# Substitutions in a minibinder against hydroxymyristoyl-ACP dehydratase

The target was hydroxymyristoyl-ACP dehydratase from a Myxococcales bacterium.

Target sequence: MSAPLRRDFPTGAPRRERDDDRERVTVAVEVPADMLYFSGHFPGYPILPGVAQLVPLVVGQIRGAWADLERPRRLSRLKFRQPIFPGAQLELQLERRGDAARVQFRLLRDGRTCSEGAVDYTPAAA

Starting binder sequence: MEIDLEGNFTELLAGIMRAEIRVYEEYAEREVPEKRGERRAYIRRYAEDEGEFLEEFAEILREELRGRRR

Co-folded model of the target and the binder:
């Protein structure tokens, strides 16, 4: 019998800043070793999968930051630059211009980019 | 690189894996040289076989990408 694995990334309070039509959200993120995303990825070499960075973390934080952005449809300009290991302390930077259906992101460790890109959305307008 | 988030999860996972695998190989060569051959071979084989996927992880992906709670 094993203890349940952790689903949600521990995060600090989002810090939101607005400059003209640009809005930036910054979130401190922890990556504990007991997160379920390390299971099978990889035995002996635990690395946070790119999909865990992009979906539960990035898309999840965008939903918290902008309620009008509901359905993500595409990742664009995706680039991975370094792996993320258990115990990492990260900073997630999100940027949105006006009411655009696109959010740019960068996930950093010690000021260096681990992954970056943009998430394109279908607008939630009714 | 562009990845369709509304399509097949297998293709989505494979596309993301291809985007990140080179970084893992370069890291293994640089930072853990005594095991780089073994780690590179394992990571490359895992990426080719899609890897093991927890059912709970699949549910999380569906929730975040499809917005079914709404």
């Amino acid at each position: 019998m094993s203890a349940p694995l952790r689903r949600d990334f521990p995060t600090g309070a989002p810090r939101r800043e607005r400059d003209d039509d640009r809005e930036r959200v910054t979130v401190a993120v922890e990556v504990p070793a007991d997160m379920l995303y390390f299971s099978g990825h990889f035995p002996g070499y635990p690395i946070l999968p790119g999909v865990a960075q992009l979906v539960p973390l990035v898309v999840g934080q965008i939903r918290g930051a902008w309620a009008d952005l509901e359905r993500p449809r595409r990742l664009s300009r995706l680039k991975f630059r370094q792996p993320i290991f258990p115990g990492a302390q990260l900073e997630l930077q999100l940027e949105r211009r006006g009411d655009a259906a696109r959010v740019q992101f960068r996930l950093l460790r010690d000021g260096r980019t681990c992954s970056e890109g943009a998430v394109d959305y279908t607008p939630a307008a009714a | 690189m562009e990845i369709d988030l509304e399509g097949n999860f297998t293709e989505l996972l494979a596309g993301i894996m291809r985007a990140e695998i080179r970084v893992y190989e370069e890291y293994a060569e640089r930072e853990v040289p005594e095991k780089r051959g073994e780690r590179r071979a394992y990571i490359r084989r895992y990426a080719e076989d899609e890897g093991e996927f927890l059912e709970e992880f699949a549910e999380i992906l569906r929730e975040e990408l499809r917005g079914r709670r709404r």

All structures and outcomes described here were computed, and none was measured experimentally.

## L65Q

With L65Q, predicted recognition of the target deteriorated sharply relative to the starting design. The leucine, in the binder's fourth helix, had rested against target V55, whereas glutamine made no lasting contact. A polar amide probably could not replace this hydrophobic pairing.

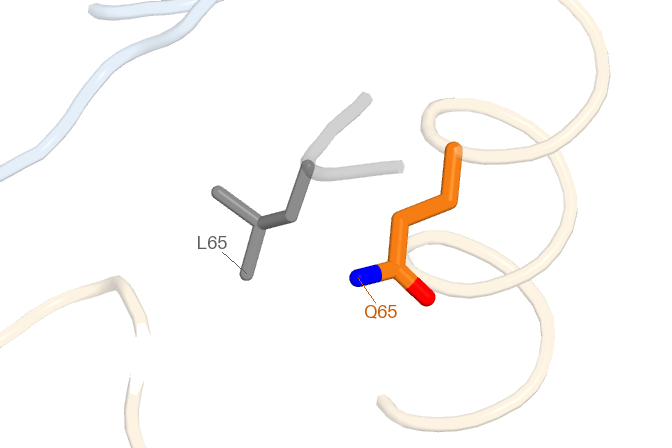
L65Q, with the old binder laid onto the new pose and no target residue near enough to draw; close-ups show old side chains in gray, new ones in orange and target residues in blue. These views use one predicted model apiece and draw its polar contacts as dashes; a bond that most other predictions lack is treated as absent in the text.

## E38K/Y42W/E64L

The predicted affinity of the E38K/Y42W/E64L variant came out about even with the starting design, which remained the running best. In the second helix, neither residue at 38 engaged the target, while tryptophan added target F42 to the tyrosine's contact with P43. Leucine at 64 still met target V55 and P56 but lost the salt bridge and hydrogen bond to R63. Gain and loss may have cancelled.

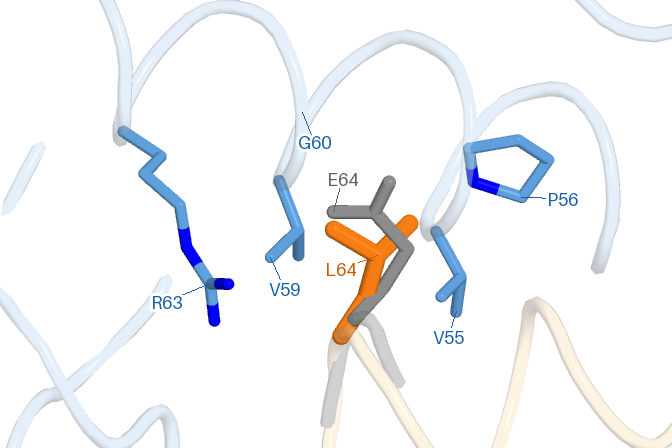
E64L beside target V55, P56, V59, G60 and R63.

## R39L/Y42W/I60L

Following R39L/Y42W/I60L, the binder was predicted to bind more tightly, and this variant became the running best. Leucine at 39 kept the arginine's contact with target Y45, which binder K35 and E38 now also engaged. Tryptophan again reached target F42 and P43. In the fourth helix, leucine at 60 retained target R7 and P56 but gave up L36 and Y37. Better coverage of the target's aromatic loop may explain the gain, although no substitution was isolated.

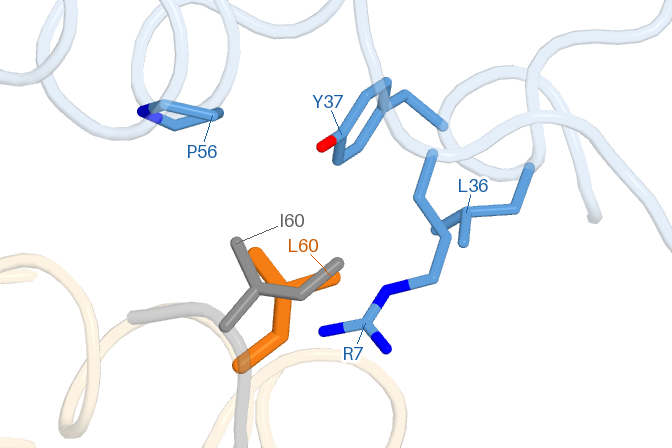
I60L with target R7, L36, Y37 and P56.

## E38D/L39K/E56R

The modelled grip of the E38D/L39K/E56R variant loosened greatly, and its placement on the target was uncertain. Binder E38 had hydrogen-bonded to target Y45 and L39 had lain against it, while loop residue E56 had no stable partner. Shortening the acid and charging the leucine's position might have disturbed the Y45 site, but no reliable structure supported this.

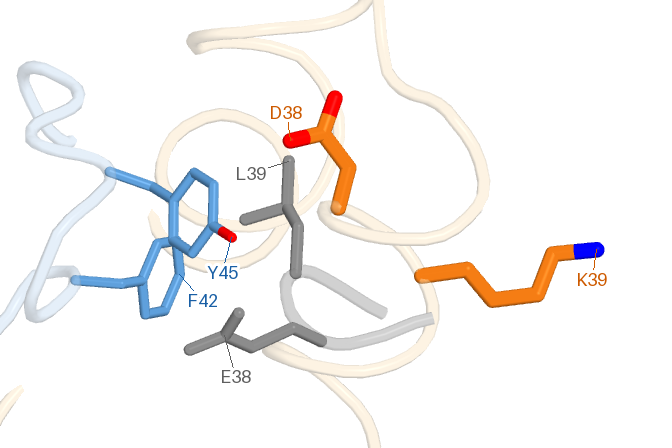
L39K and E38D near target F42 and Y45, with the variant laid onto the earlier design's pose.

## A19W/I43M/R70G

The A19W/I43M/R70G variant was expected to bind far less tightly than the running best, and it too yielded no dependable complex. Binder A19, in the first helix, had fitted against target L78 and F80, and binder I43 against target F42; the terminal R70 had been free. Tryptophan may have been too large for the alanine's place, although the effects could not be separated.

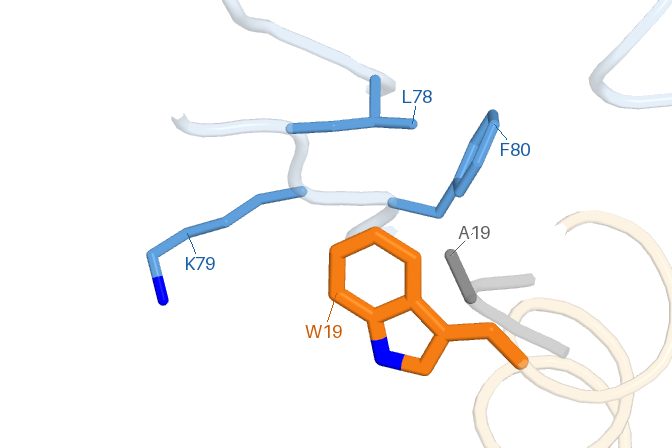
A19W beside target L78, K79 and F80.

## E56D

When E56D was made, predicted recognition improved, and the substitution was carried forward in a new running best. Glutamate in this binder loop had made no persistent contact, and aspartate only grazed target S39. Nearby, binder F53 gained target F42 and binder L54 gained target P49 and V51, although binder L13 lost V51. The benefit was probably indirect, with the shorter side chain helping the loop position the third helix.

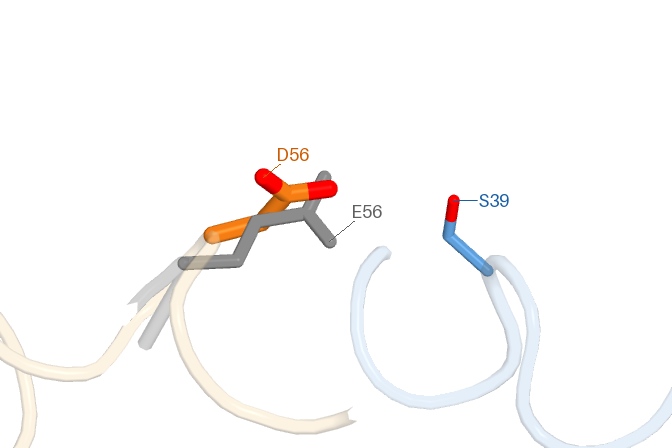
E56D near target S39.

## D56I

The computed affinity of the D56I variant came out behind the running best. Isoleucine brushed target L36 as well as S39, but the binder's fourth helix lost contacts from L61 to target P56 and from E64 to target G60. A branched hydrophobic residue may have suited the loop less well than a short polar one.

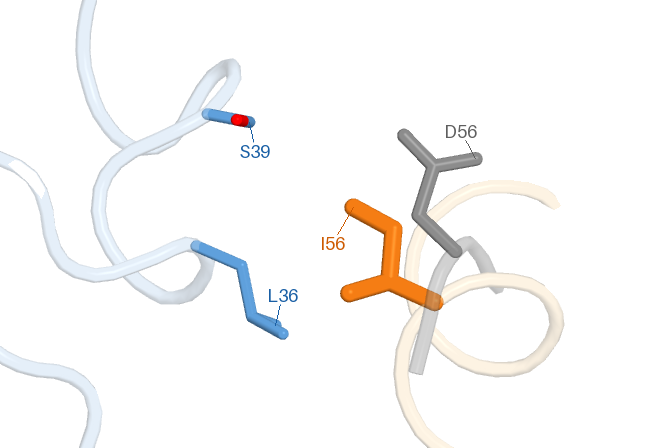
D56I near target L36 and S39.

## E2D/A19E/F57R

Following E2D/A19E/F57R, the binder was predicted to bind less tightly. Aspartate in the first strand added target R74 to the existing S76 contact, and glutamate at 19 stayed against target L78 and F80. In the loop at 57, arginine exchanged phenylalanine's packing against target L36 and Y37 for hydrogen bonds to the backbone of L36, Y37 and S39, still touching L36. These bonds may not have repaid the cost of putting charges against hydrophobic surfaces.

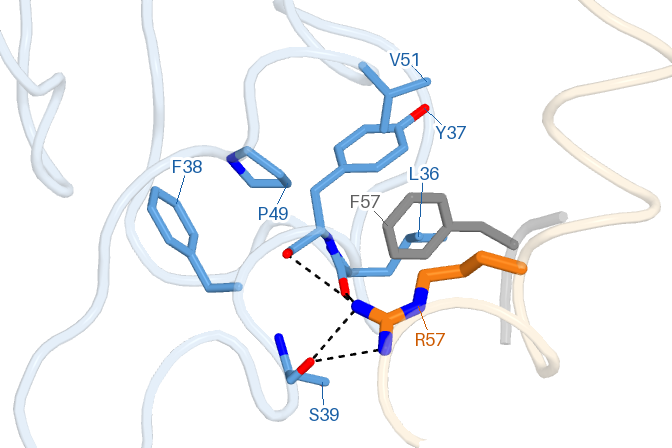
F57R among target L36, Y37, F38, S39, P49 and V51.

## E20Q/Y24M/D56I

The predicted grip of the E20Q/Y24M/D56I variant loosened substantially. In the first helix, glutamine kept the glutamate's hydrogen bond to the backbone of target G50 and added one to L48. Methionine retained target F42 and I47 but lost the tyrosine's contact with H41, and residue 56 still only skimmed target S39. D56I had been less damaging alone, suggesting that the helix substitutions added to the cost.

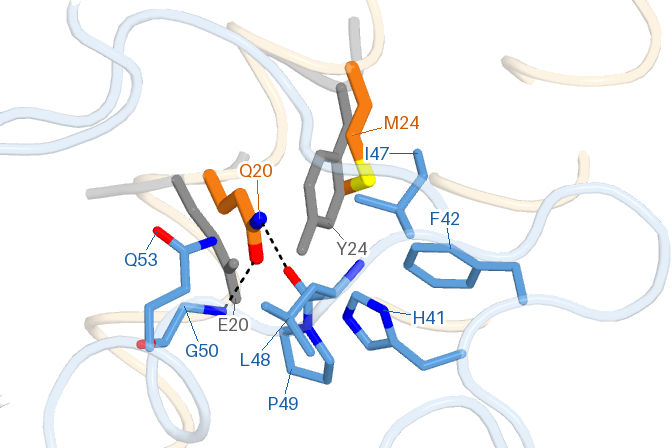
E20Q and Y24M with target H41, F42, I47, L48, P49, G50 and Q53.

## Y46H

The Y46H variant was expected to bind much less tightly than the running best. Tyrosine in the binder's second helix had covered target H41 and F42, whereas histidine reached only F42. The smaller, more polar ring probably covered this aromatic patch less effectively.

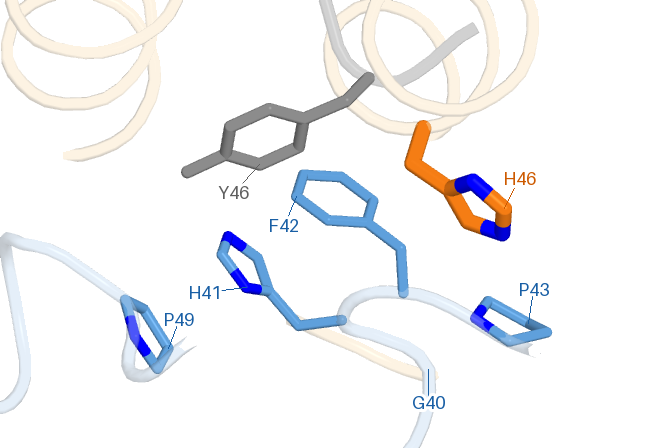
Y46H beside target G40, H41, F42, P43 and P49.

## E2Q/L65H/R69V

With E2Q/L65H/R69V, modelled recognition deteriorated markedly. Glutamine at 2 kept target S76 and added R74, while valine in the previously unengaged tail lightly touched target R71 and P72. Histidine at 65 lost target V55, as glutamine had. The repetition pointed to a need for a hydrophobic residue there, although the other substitutions may have contributed.

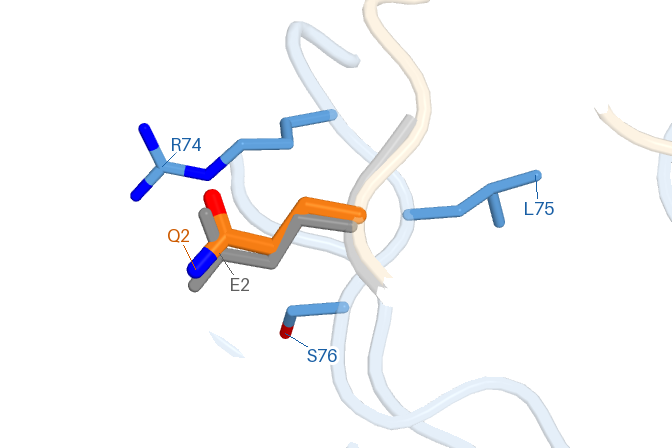
E2Q with target R74, L75 and S76.

## L5E/W42M/R69E

The predicted affinity of the L5E/W42M/R69E variant came out far behind. Binder L5 had lain along target P72 through L75 and formed a backbone hydrogen bond with R73; glutamate merely grazed R71. Methionine preserved the tryptophan's contacts with target F42, P43 and Y45, and residue 69 remained free. Binder M1 switched its backbone pairing from target R77 and L78 to L75, suggesting that the strand slipped without its leucine anchor.

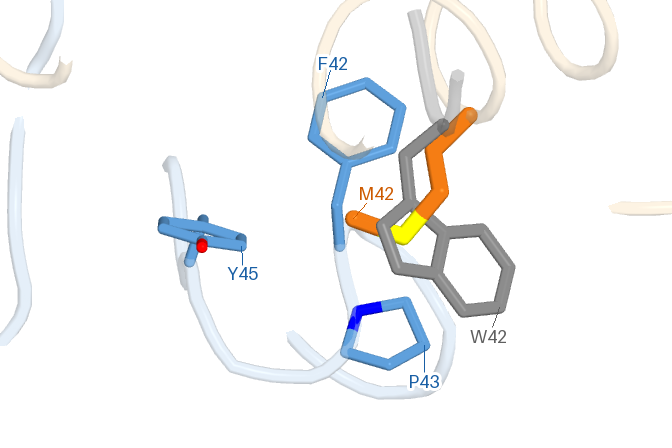
W42M against target F42, P43 and Y45.

## Y24R

Following Y24R, the binder was predicted to bind far less tightly. Tyrosine had nestled against target H41, F42 and I47. Arginine retained the latter two and hydrogen-bonded to H41 and the L48 backbone, but neighbouring binder residues A19, V23 and Y27 each lost a contact. A flexible, charged chain was apparently a poor replacement for the ring in this largely nonpolar site.

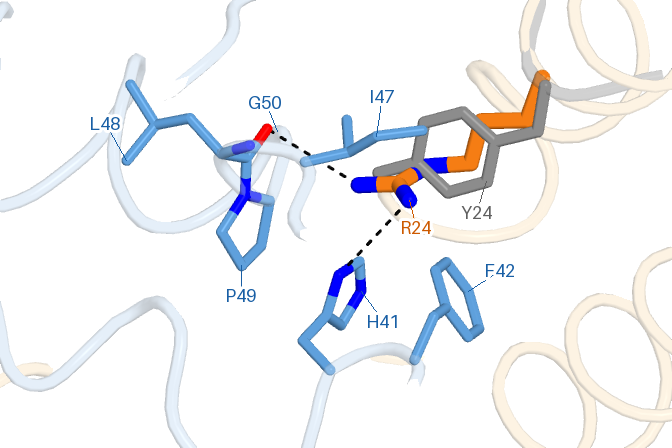
Y24R among target H41, F42, I47, L48, P49 and G50.

## I3K/E20M/L39R

The computed grip of the I3K/E20M/L39R variant loosened severely, and no trustworthy arrangement on the target emerged. Binder I3 had paired with and leaned on target L75, E20 had hydrogen-bonded to target G50, and L39 had met target Y45. Since the starting design accommodated arginine at 39, the new charge at 3 or the loss of a polar group at 20 seemed likelier causes.

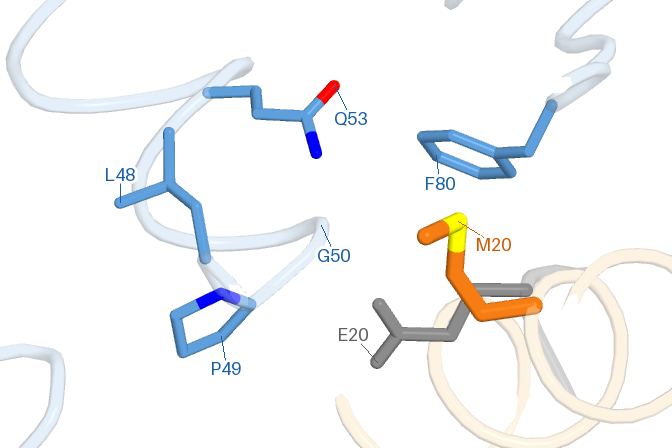
E20M near target L48, P49, G50, Q53 and F80.

## I3Y

The I3Y variant was expected to bind much less tightly than the running best. Tyrosine preserved the isoleucine's backbone and side-chain contacts with target L75 and also reached L78, but binder M1 lost its backbone hydrogen bond to L78. The bulky ring may have strained the pairing between the strands.

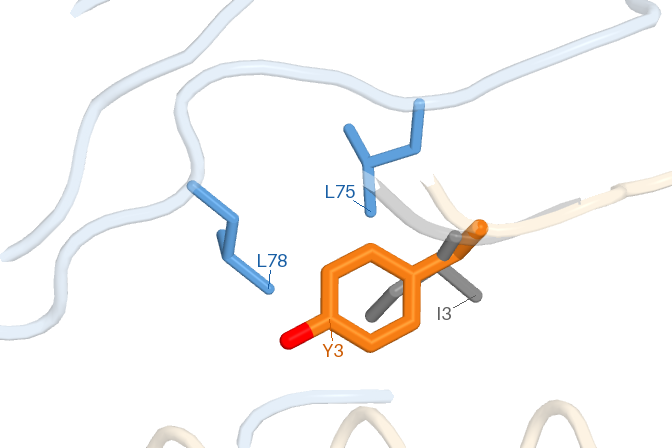
I3Y beside target L75 and L78.

## A19E/W42R/F57Y

When A19E/W42R/F57Y was made, predicted recognition deteriorated greatly. Glutamate again sat against hydrophobic target L78 and F80. Arginine kept target F42 and P43 but lost the tryptophan's contact with Y45, whose hydrogen bond to binder E38 also disappeared. Tyrosine at 57 retained target L36 and Y37. The new charges were plausible causes, but neither was tested alone.

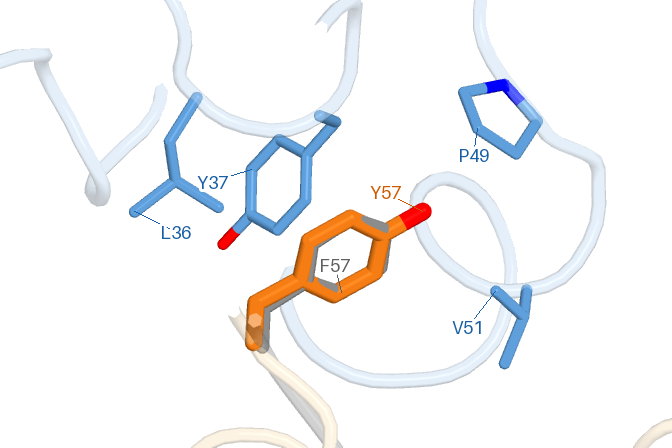
F57Y with target L36, Y37, P49 and V51.

## E20F/F53Y/F57Y

The modelled affinity of the E20F/F53Y/F57Y variant came out well behind the running best, by a large margin. Phenylalanine at 20 touched target G50 and F80 but could not make the glutamate's hydrogen bond. Tyrosine at 53, in the third helix, moved from target F42 to G40 and H41, while residue 57 kept its partners. The missing bond may have mattered, though the added hydroxyls could also have been costly.

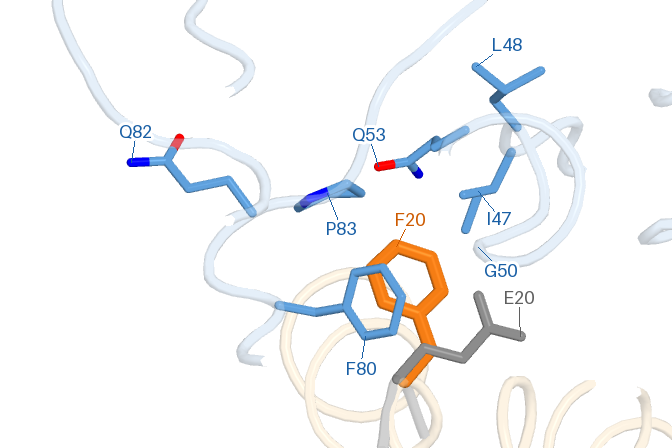
E20F among target I47, L48, G50, Q53, F80, Q82 and P83.

## I3L

Following I3L, the binder was predicted to bind about as tightly as the running best, which was retained. Leucine reproduced both the backbone hydrogen bond and the side-chain contact with target L75. Together with I3Y, this suggested a site suited to medium-sized aliphatic residues.

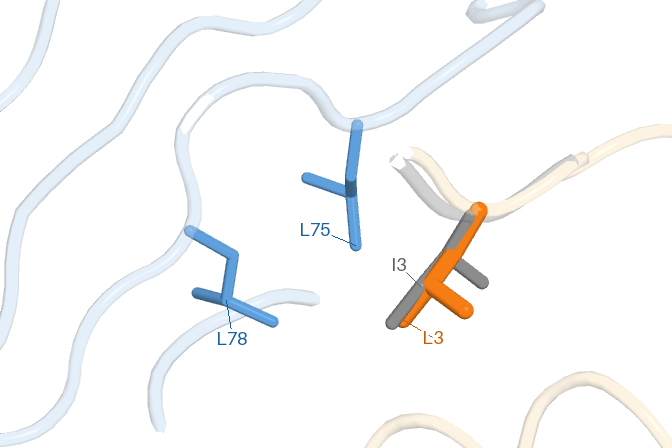
I3L beside target L75 and L78.

## D56N

The predicted grip of the D56N variant neither tightened nor loosened appreciably, and aspartate was kept. Asparagine likewise only brushed target S39. Since both outperformed glutamate and isoleucine in the calculations, a short polar side chain appeared to matter more than charge.

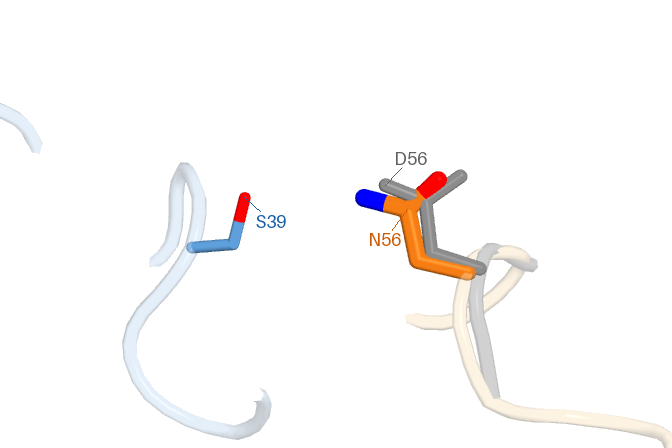
D56N near target S39.

## The final design and the target's preferences

The best design overall carried R39L/Y42W/E56D/I60L. It had a confidently modelled interface and was predicted to bind far more tightly than the starting design.

Final binder sequence: MEIDLEGNFTELLAGIMRAEIRVYEEYAEREVPEKRGELRAWIRRYAEDEGEFLEDFAELLREELRGRRR

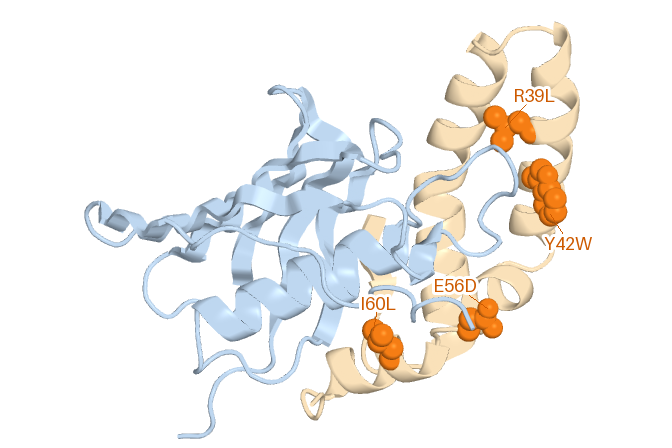
The whole final complex, with the target in pale blue, the binder in pale orange and side chains that differ from the start as orange spheres.

The predictions favored a binder whose first residues paired with the target strand from R73 to L78, with isoleucine or leucine at binder position 3 and, probably, leucine at 5. Along the first helix, variants that fared well kept a small residue at 19 against target L78 and F80, and a polar residue at 20 bonded to target G50, although neither position was tested alone.

At the target loop containing H41, F42 and Y45, the predictions favored tyrosines at binder positions 24 and 46, with L39 and W42 supported only as part of a combination. They also favored aspartate or asparagine at binder position 56 and leucine at 65 against target V55, while binder F57, L61 and E64 completed the final interface at target L36, V51 and R63, respectively.

The changes to avoid, by these predictions, were a bulky ring at binder position 3, a branched hydrophobic residue at 56, and charged or more polar replacements at hydrophobic and aromatic contacts, even where they offered additional hydrogen bonds.